# Fitting a helical minibinder to a Leishmania YjeF domain

A tyrosine on a strand of the target offers a binder both an aromatic ring to pack against and a hydroxyl for hydrogen bonding. It belongs to the YjeF N-terminal domain of the bifunctional NAD(P)H-hydrate repair enzyme from Leishmania major. All structures and binding effects described here are computed, and none is an experimental result.

Target sequence: LRDAEPAAAASENIDLSGLMERAGRAAYDVFANLYTSQKHWLILVGSGNNGGDGYVIARHAREAGKIVTVLRMPHSKPLPTEAASAQHAWKAVGGTESTMSPGAPLQLPADVDLIVDGLLGTGICGPPREQYADVIRHINGLPVPRVAIDIPSGLNAETGEAAGACVKADHTATFICLKPGLLTGQAKDYVGQLHYRSLGLEDWMTA

Starting binder: DKIIARIIFFINLFERQLKMLQEYYPKYSGDGDERRQIEDIIEEIEESIEKLTEKLEERIEEERRRNQ

The two are predicted to dock like this:
Amino acid sequence: LRDAEPAAAASENIDLSGLMERAGRAAYDVFANLYTSQKHWLILVGSGNNGGDGYVIARHAREAGKIVTVLRMPHSKPLPTEAASAQHAWKAVGGTESTMSPGAPLQLPADVDLIVDGLLGTGICGPPREQYADVIRHINGLPVPRVAIDIPSGLNAETGEAAGACVKADHTATFICLKPGLLTGQAKDYVGQLHYRSLGLEDWMTA
Amino acid sequence: DKIIARIIFFINLFERQLKMLQEYYPKYSGDGDERRQIEDIIEEIEESIEKLTEKLEERIEEERRRNQ
């Protein structure tokens, strides 16, 4: 689902359509089952496919009756195709989003009771850029549980090292491709409890 | 057949992940709960490979019948 998987799929002419929806639904189910009392989810969305998963989760949470605040990182390039489709589906159910302003203090609704990390995903190799790092440090200081989609933002997917700011997740939900960085290096400082799902691909394969 | 190719792609992906976990697990020094979690992941990947292999066999037979 991440940068390496789509590149390998493309080189072998493998269609991944619909997989983001399955992963996002699975992530939503994991987080909702862990946090049954939380009613106002803050979902942080970056510019890649990890952000796309965040939009899928936002839509399911809203359809389940939760209050959902989506905060998007500014980006100069269009979202990847599946992520853009997820954003459109979020907006189609009445979802709204705010874009974070460079340099401005992060302001959050006082009643946010769950934070979903859709900021960076598996493509990061060094410290997050300053605006991402500021958001990460801010949410790490909040007395609100944090859950990570795929990998805590700022953790290296191959080594488990955090070269800079890294989200301190209470739970991480990862799918299909288990990244070694979730099990090694500094992973224990950031991953929290790991939840793996293979997504039941046998049914998706033939649809 | 694009579906056959897709099934093979994911079988190979899961087999590579299984191999990595099987090489890693004997060296893992986590506690009993952490070790059980890795064992559960290995079992889930093994089950996924089995189910995908069954689907592959079914799809190959369907393709063969269509081409006769």

All mutations are in the 68-residue binder. Higher-numbered residues, such as that tyrosine, Tyr196, belong to the target, and lower-numbered target residues are identified as such. Binder helix 1 lies across Met205, Ile176 and Leu183, while helix 2 follows Tyr196, Ser198 and Glu202. Each variant is compared with its parent, the best design so far.

## R6M + Q17N + D33N

In helix 1, Arg6 touches the target's Ile14, Trp204 and Met205, and Gln17 hydrogen-bonds to the backbone of Ile176 and Leu178. Asp33 has no steady partner. The variant scores above the starting design and becomes the parent. Met6 packs against Met205, and Asn33 grazes Gln193. Asn17 keeps both backbone bonds and adds a hydrogen bond to Tyr196, a plausible source of the gain.

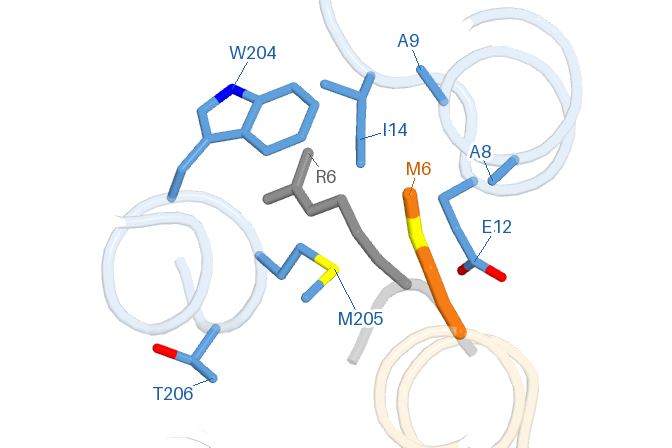
R6M (old side chain gray, new orange) near target Ile14, Trp204 and Met205 (blue). Throughout, dashed lines are the polar contacts of just the one model drawn; the discussion ignores those that don't recur across predictions.

## M6G + Q22E + E50A

Met6 rests on Met205, whereas Gln22 and Glu50 make no lasting contact. The mutations are predicted to be harmless but bring no gain, so the parent stays. Gly6 only skims the target, suggesting that the methionine's packing is dispensable.

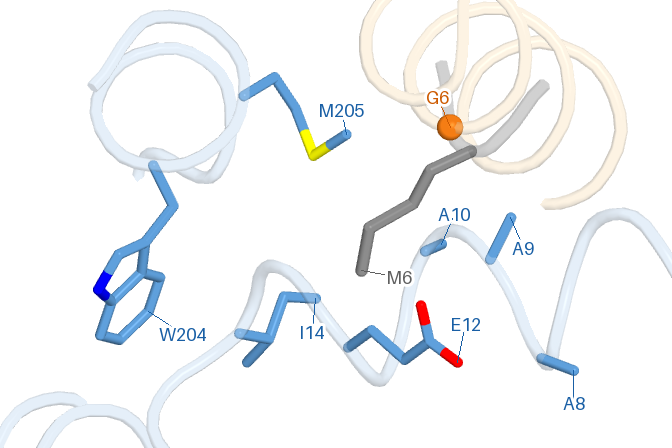
M6G near target Ala10, Ile14 and Met205.

## Y24F + E34M

Tyr24 lies against Leu183 in a target loop, and Glu34 has no steady contact in this parent. Predicted affinity rises, and both mutations are kept. Phe24 reaches Pro180, Leu183 and Thr184, while Met34 finds no partner. The ring probably fits this largely nonpolar patch better without its hydroxyl.

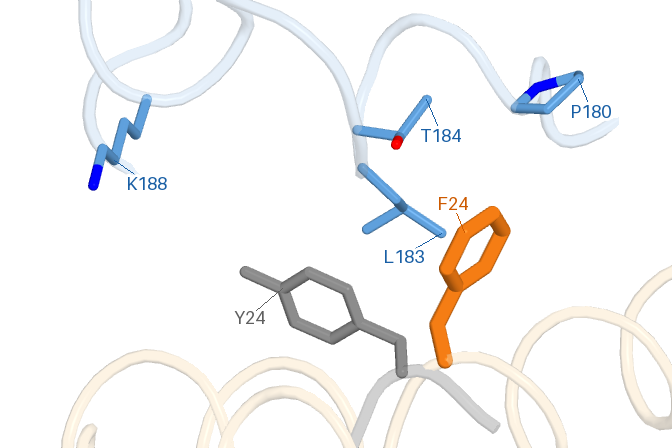
Y24F beside target Pro180, Leu183 and Thr184.

## E44L + S48Y + K51H

Along helix 2, Glu44 and Ser48 hydrogen-bond to Ser198, and Lys51 forms a salt bridge with Glu202. This variant scores far below the parent. The binder shifts, with Leu44 brushing Tyr196, Tyr48 lying on Ser198 and Glu202, and His51 bonding to Asp203. Dismantling the original polar network is the likely cost.

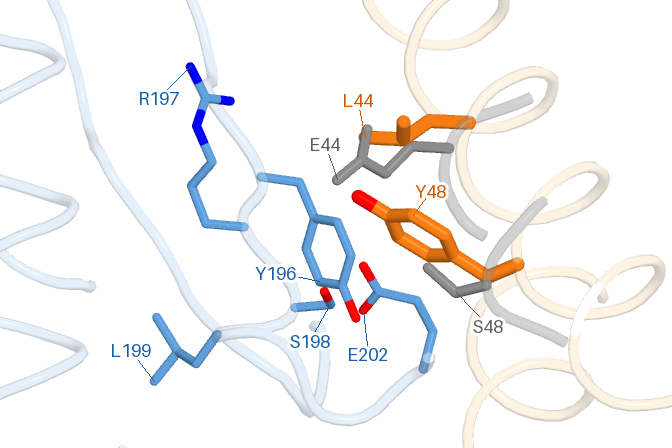
E44L and S48Y near target Tyr196, Ser198 and Glu202.

## M20Y + F24W + K55R

Met20 touches Leu178 and Pro180, Phe24 covers the adjoining patch, and Lys55 meets Thr206. The combination is predicted to destabilize the complex severely. Tyr20 retains only Pro180 and Trp24 only Thr184. The larger side chains appear to fit poorly, and a salt bridge from Arg55 to Asp203 does not rescue the variant.

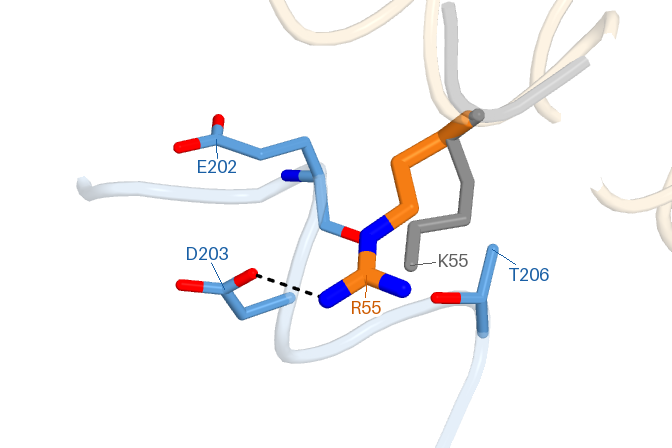
K55R with target Glu202, Asp203 and Thr206.

## F14A + K51R

Phe14 contacts Ile176, Ser198 and Leu201, while Lys51 pairs with Glu202. Predicted affinity is about unchanged, and the parent is retained. Ala14 loses the ring's contacts, but Arg51 preserves the salt bridge and bonds to Ser198. Either Phe14 contributes little or the two effects cancel.

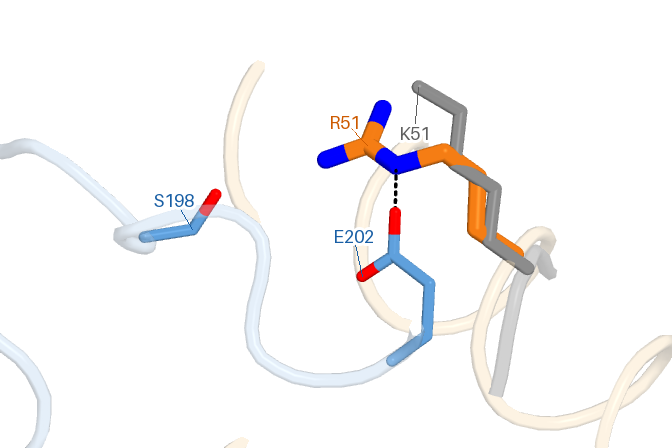
K51R beside target Ser198 and Glu202.

## K51H + L52Y

Lys51 and Leu52 both lie against Glu202. Replacing them is predicted to be harmful. His51 hydrogen-bonds to Glu202 but, being mostly neutral, forms no salt bridge. Tyr52 reaches Leu201 and Met205, while the binder's Phe10 loses Ile176 and Met205, so the new contacts may displace better ones.

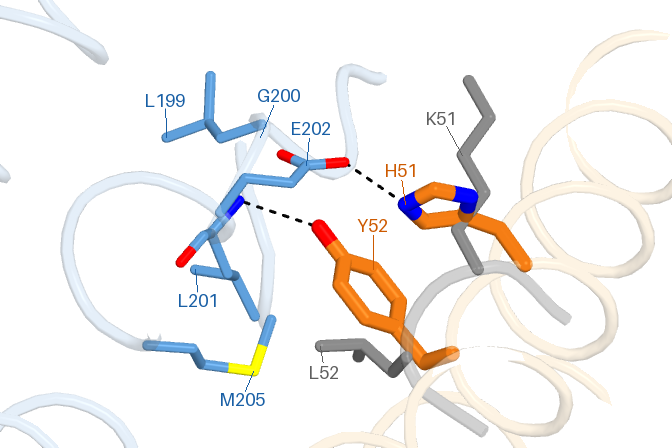
L52Y and K51H near target Leu201, Glu202 and Met205.

## L13I + I45T

Leu13 in helix 1 touches Ile176 and Cys177, and Ile45 in helix 2 rests on Tyr196. The variant scores level with the parent and is not adopted. Ile13 keeps both partners, while Thr45 scarcely reaches the tyrosine. Both positions seem to tolerate modest, uncharged substitutions.

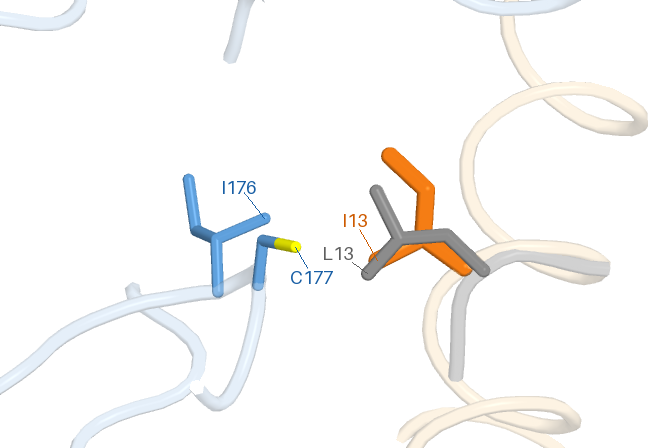
L13I against target Ile176 and Cys177.

## F10I + F24W + Q37N

Phe10 sits among the target's Ile14, Ile176, Leu201 and Met205. Phe24 covers the Pro180 patch, and Gln37 bonds to the Leu194 backbone. Predicted affinity falls sharply. Asn37 preserves that bond, but Ile10 reaches only Met205 and Trp24 loses Pro180. Poorer hydrophobic packing at two points on helix 1 is the likely cause.

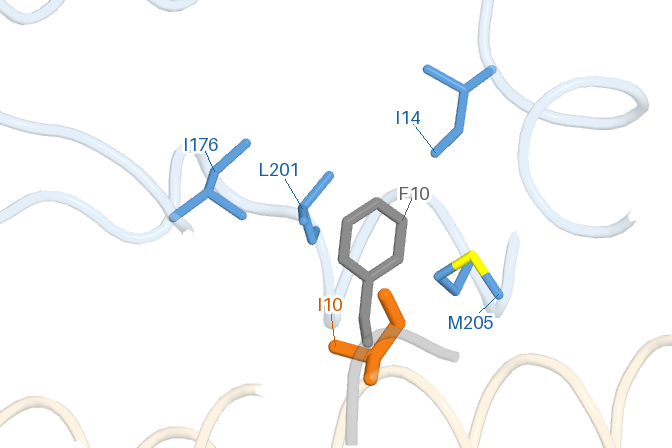
F10I among target Ile14, Ile176, Leu201 and Met205.

## M6Y + I41Q

Met6 contacts the target's Ile14 and Met205, and Ile41 lies on the strand residues Leu194 and Tyr196. The pair is predicted to be very harmful. The binder can no longer be placed reliably, so there are no contacts to explain the result or separate the mutations.

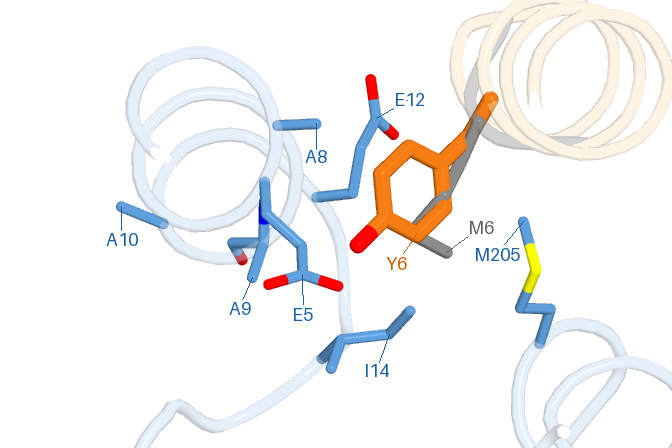
M6Y with target Ile14 and Met205.

## R16N + Y28N + I45D

Arg16 forms a salt bridge with the target's Asp3, Tyr28 bonds to the Leu183 backbone, and Ile45 touches Tyr196. This variant scores below the parent. Asn16 turns to the target's Leu1, Asn28 grazes Leu183, and Asp45 hydrogen-bonds to Tyr196. The lost interactions and the cost of partly burying a charge could each contribute.

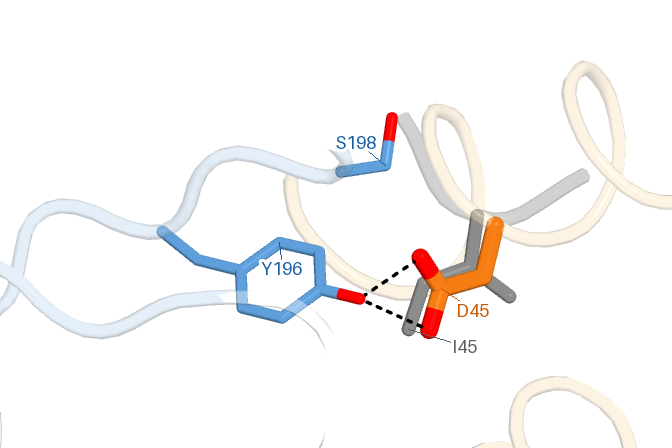
I45D near target Tyr196 and Ser198.

## R16L + E44H

Arg16 pairs with the target's Asp3, while Glu44 bonds to the backbone and side chain of Ser198. Together the mutations are predicted to destabilize the complex. His44 maintains both bonds, but Leu16 has no steady partner. Losing the salt bridge may be responsible, although neither mutation is tested alone.

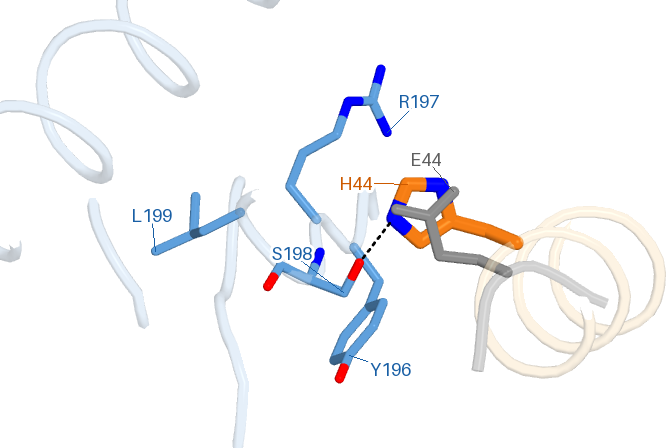
E44H beside target Tyr196, Arg197 and Ser198.

## A5G + K51R

Ala5 brushes the target's Ala10, and Lys51 pairs with Glu202. Predicted affinity rises slightly, making this variant the parent. Gly5 has no lasting contact, Arg51 keeps the salt bridge, and the binder's Phe10 gains the target's Ala4. These small differences do not clearly explain the gain.

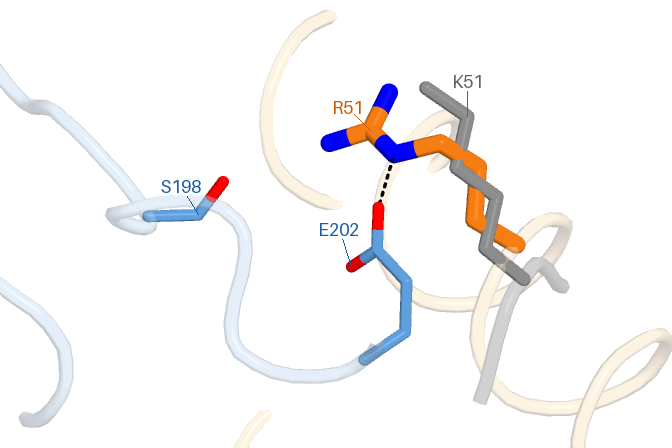
K51R with target Ser198 and Glu202.

## N17Y + L21W

Asn17 hydrogen-bonds to Tyr196 and the backbone of Ile176 and Leu178, and Leu21 rests on Leu178. The variant scores far below the parent. The binder docks differently, with Tyr17 against Cys177 and Lys179, and Trp21 bonding to the Leu178 backbone. The large rings probably cannot fit the original arrangement, and the asparagine's bonds are lost.

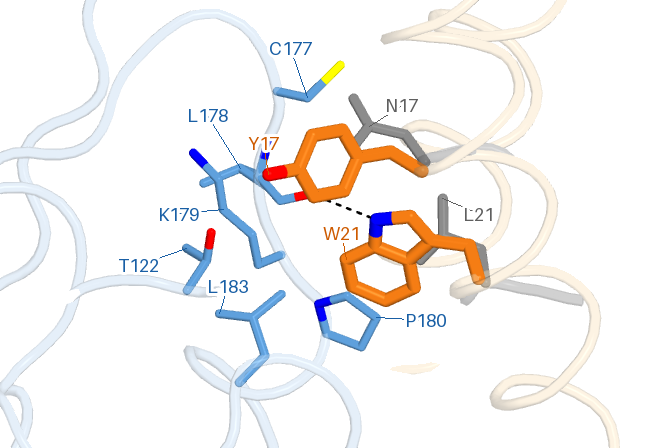
N17Y and L21W near target Cys177, Leu178, Lys179 and Pro180, with the old binder laid onto the new pose.

## S29K + S48A

Ser29, in the binder's loop, has no steady target contact, while Ser48 hydrogen-bonds to Ser198. The pair is predicted to be helpful and is carried forward. Lys29 also lacks a partner, and Ala48 only skims Ser198, so the contacts offer no explanation. Alanine's preference for helices may contribute.

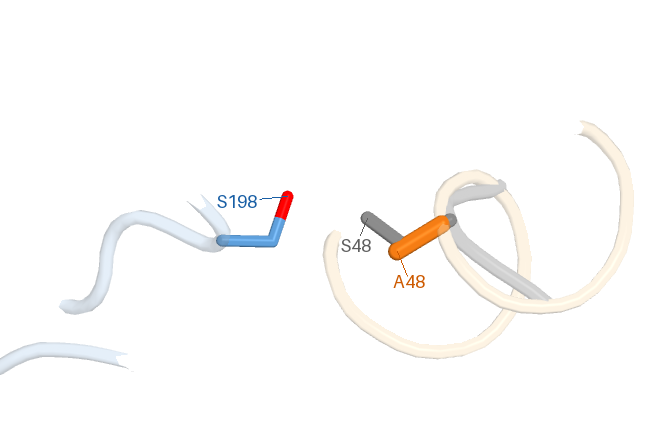
S48A beside target Ser198.

## M6R + F24Y

These mutations restore two starting residues. Met6 touches the target's Ile14 and Met205, and Phe24 covers Pro180, Leu183 and Thr184. Predicted affinity falls, so the parent stands. Arg6 bonds instead to the target backbone at Glu12 and Asn13, and Tyr24 loses Pro180. Reduced nonpolar packing at either position could account for the decline.

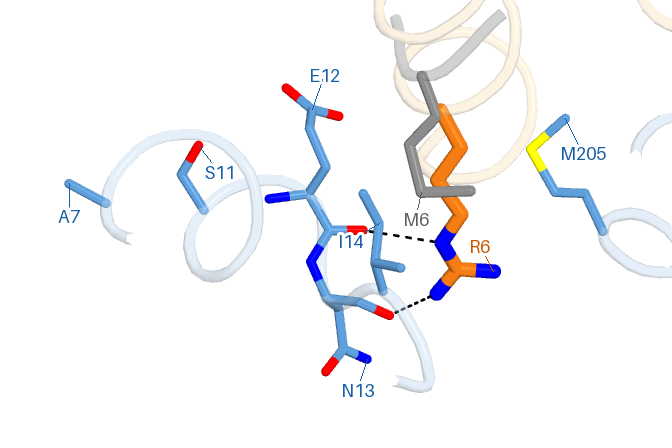
M6R near target Glu12, Asn13, Ile14 and Met205.

## The resulting design

The best design is the S29K + S48A variant, which scores far above the start and has a confidently modelled interface. In full, it carries A5G + R6M + Q17N + Y24F + S29K + D33N + E34M + S48A + K51R.

Final binder: DKIIGMIIFFINLFERNLKMLQEFYPKYKGDGNMRRQIEDIIEEIEEAIERLTEKLEERIEEERRRNQ

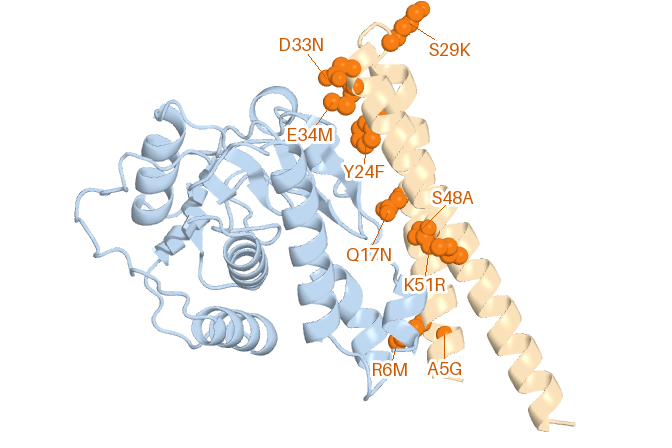
The final complex, with the target pale blue, the binder pale orange and side chains that differ from the start as orange spheres.

## What the target wants from a binder

Because mutations always come in groups here, preferences at single positions are inferences. On helix 1, the predictions favor a nonpolar face, with phenylalanine at position 10 among Ile176, Leu201 and Met205, methionine at 20 against Leu178, and phenylalanine at 24 on Pro180 and Leu183. Within that face they favor a compact asparagine at 17, bonded to the target loop and Tyr196, and alongside it arginine at 16.

On helix 2, the favored pattern is isoleucine at 41 and an uncharged residue at 45 against Tyr196, glutamate at 44 bonded to Ser198, a small residue at 48, and a positive charge at 51 facing Glu202.

The predictions disfavor combinations that put bulky rings at 17, 20, 21, 48 or 52, tryptophan or tyrosine at 24, tyrosine or arginine at 6, a smaller side chain at 10, aspartate at 45, or histidine at 51. On this surface, a close fit appears to count for more than added bulk.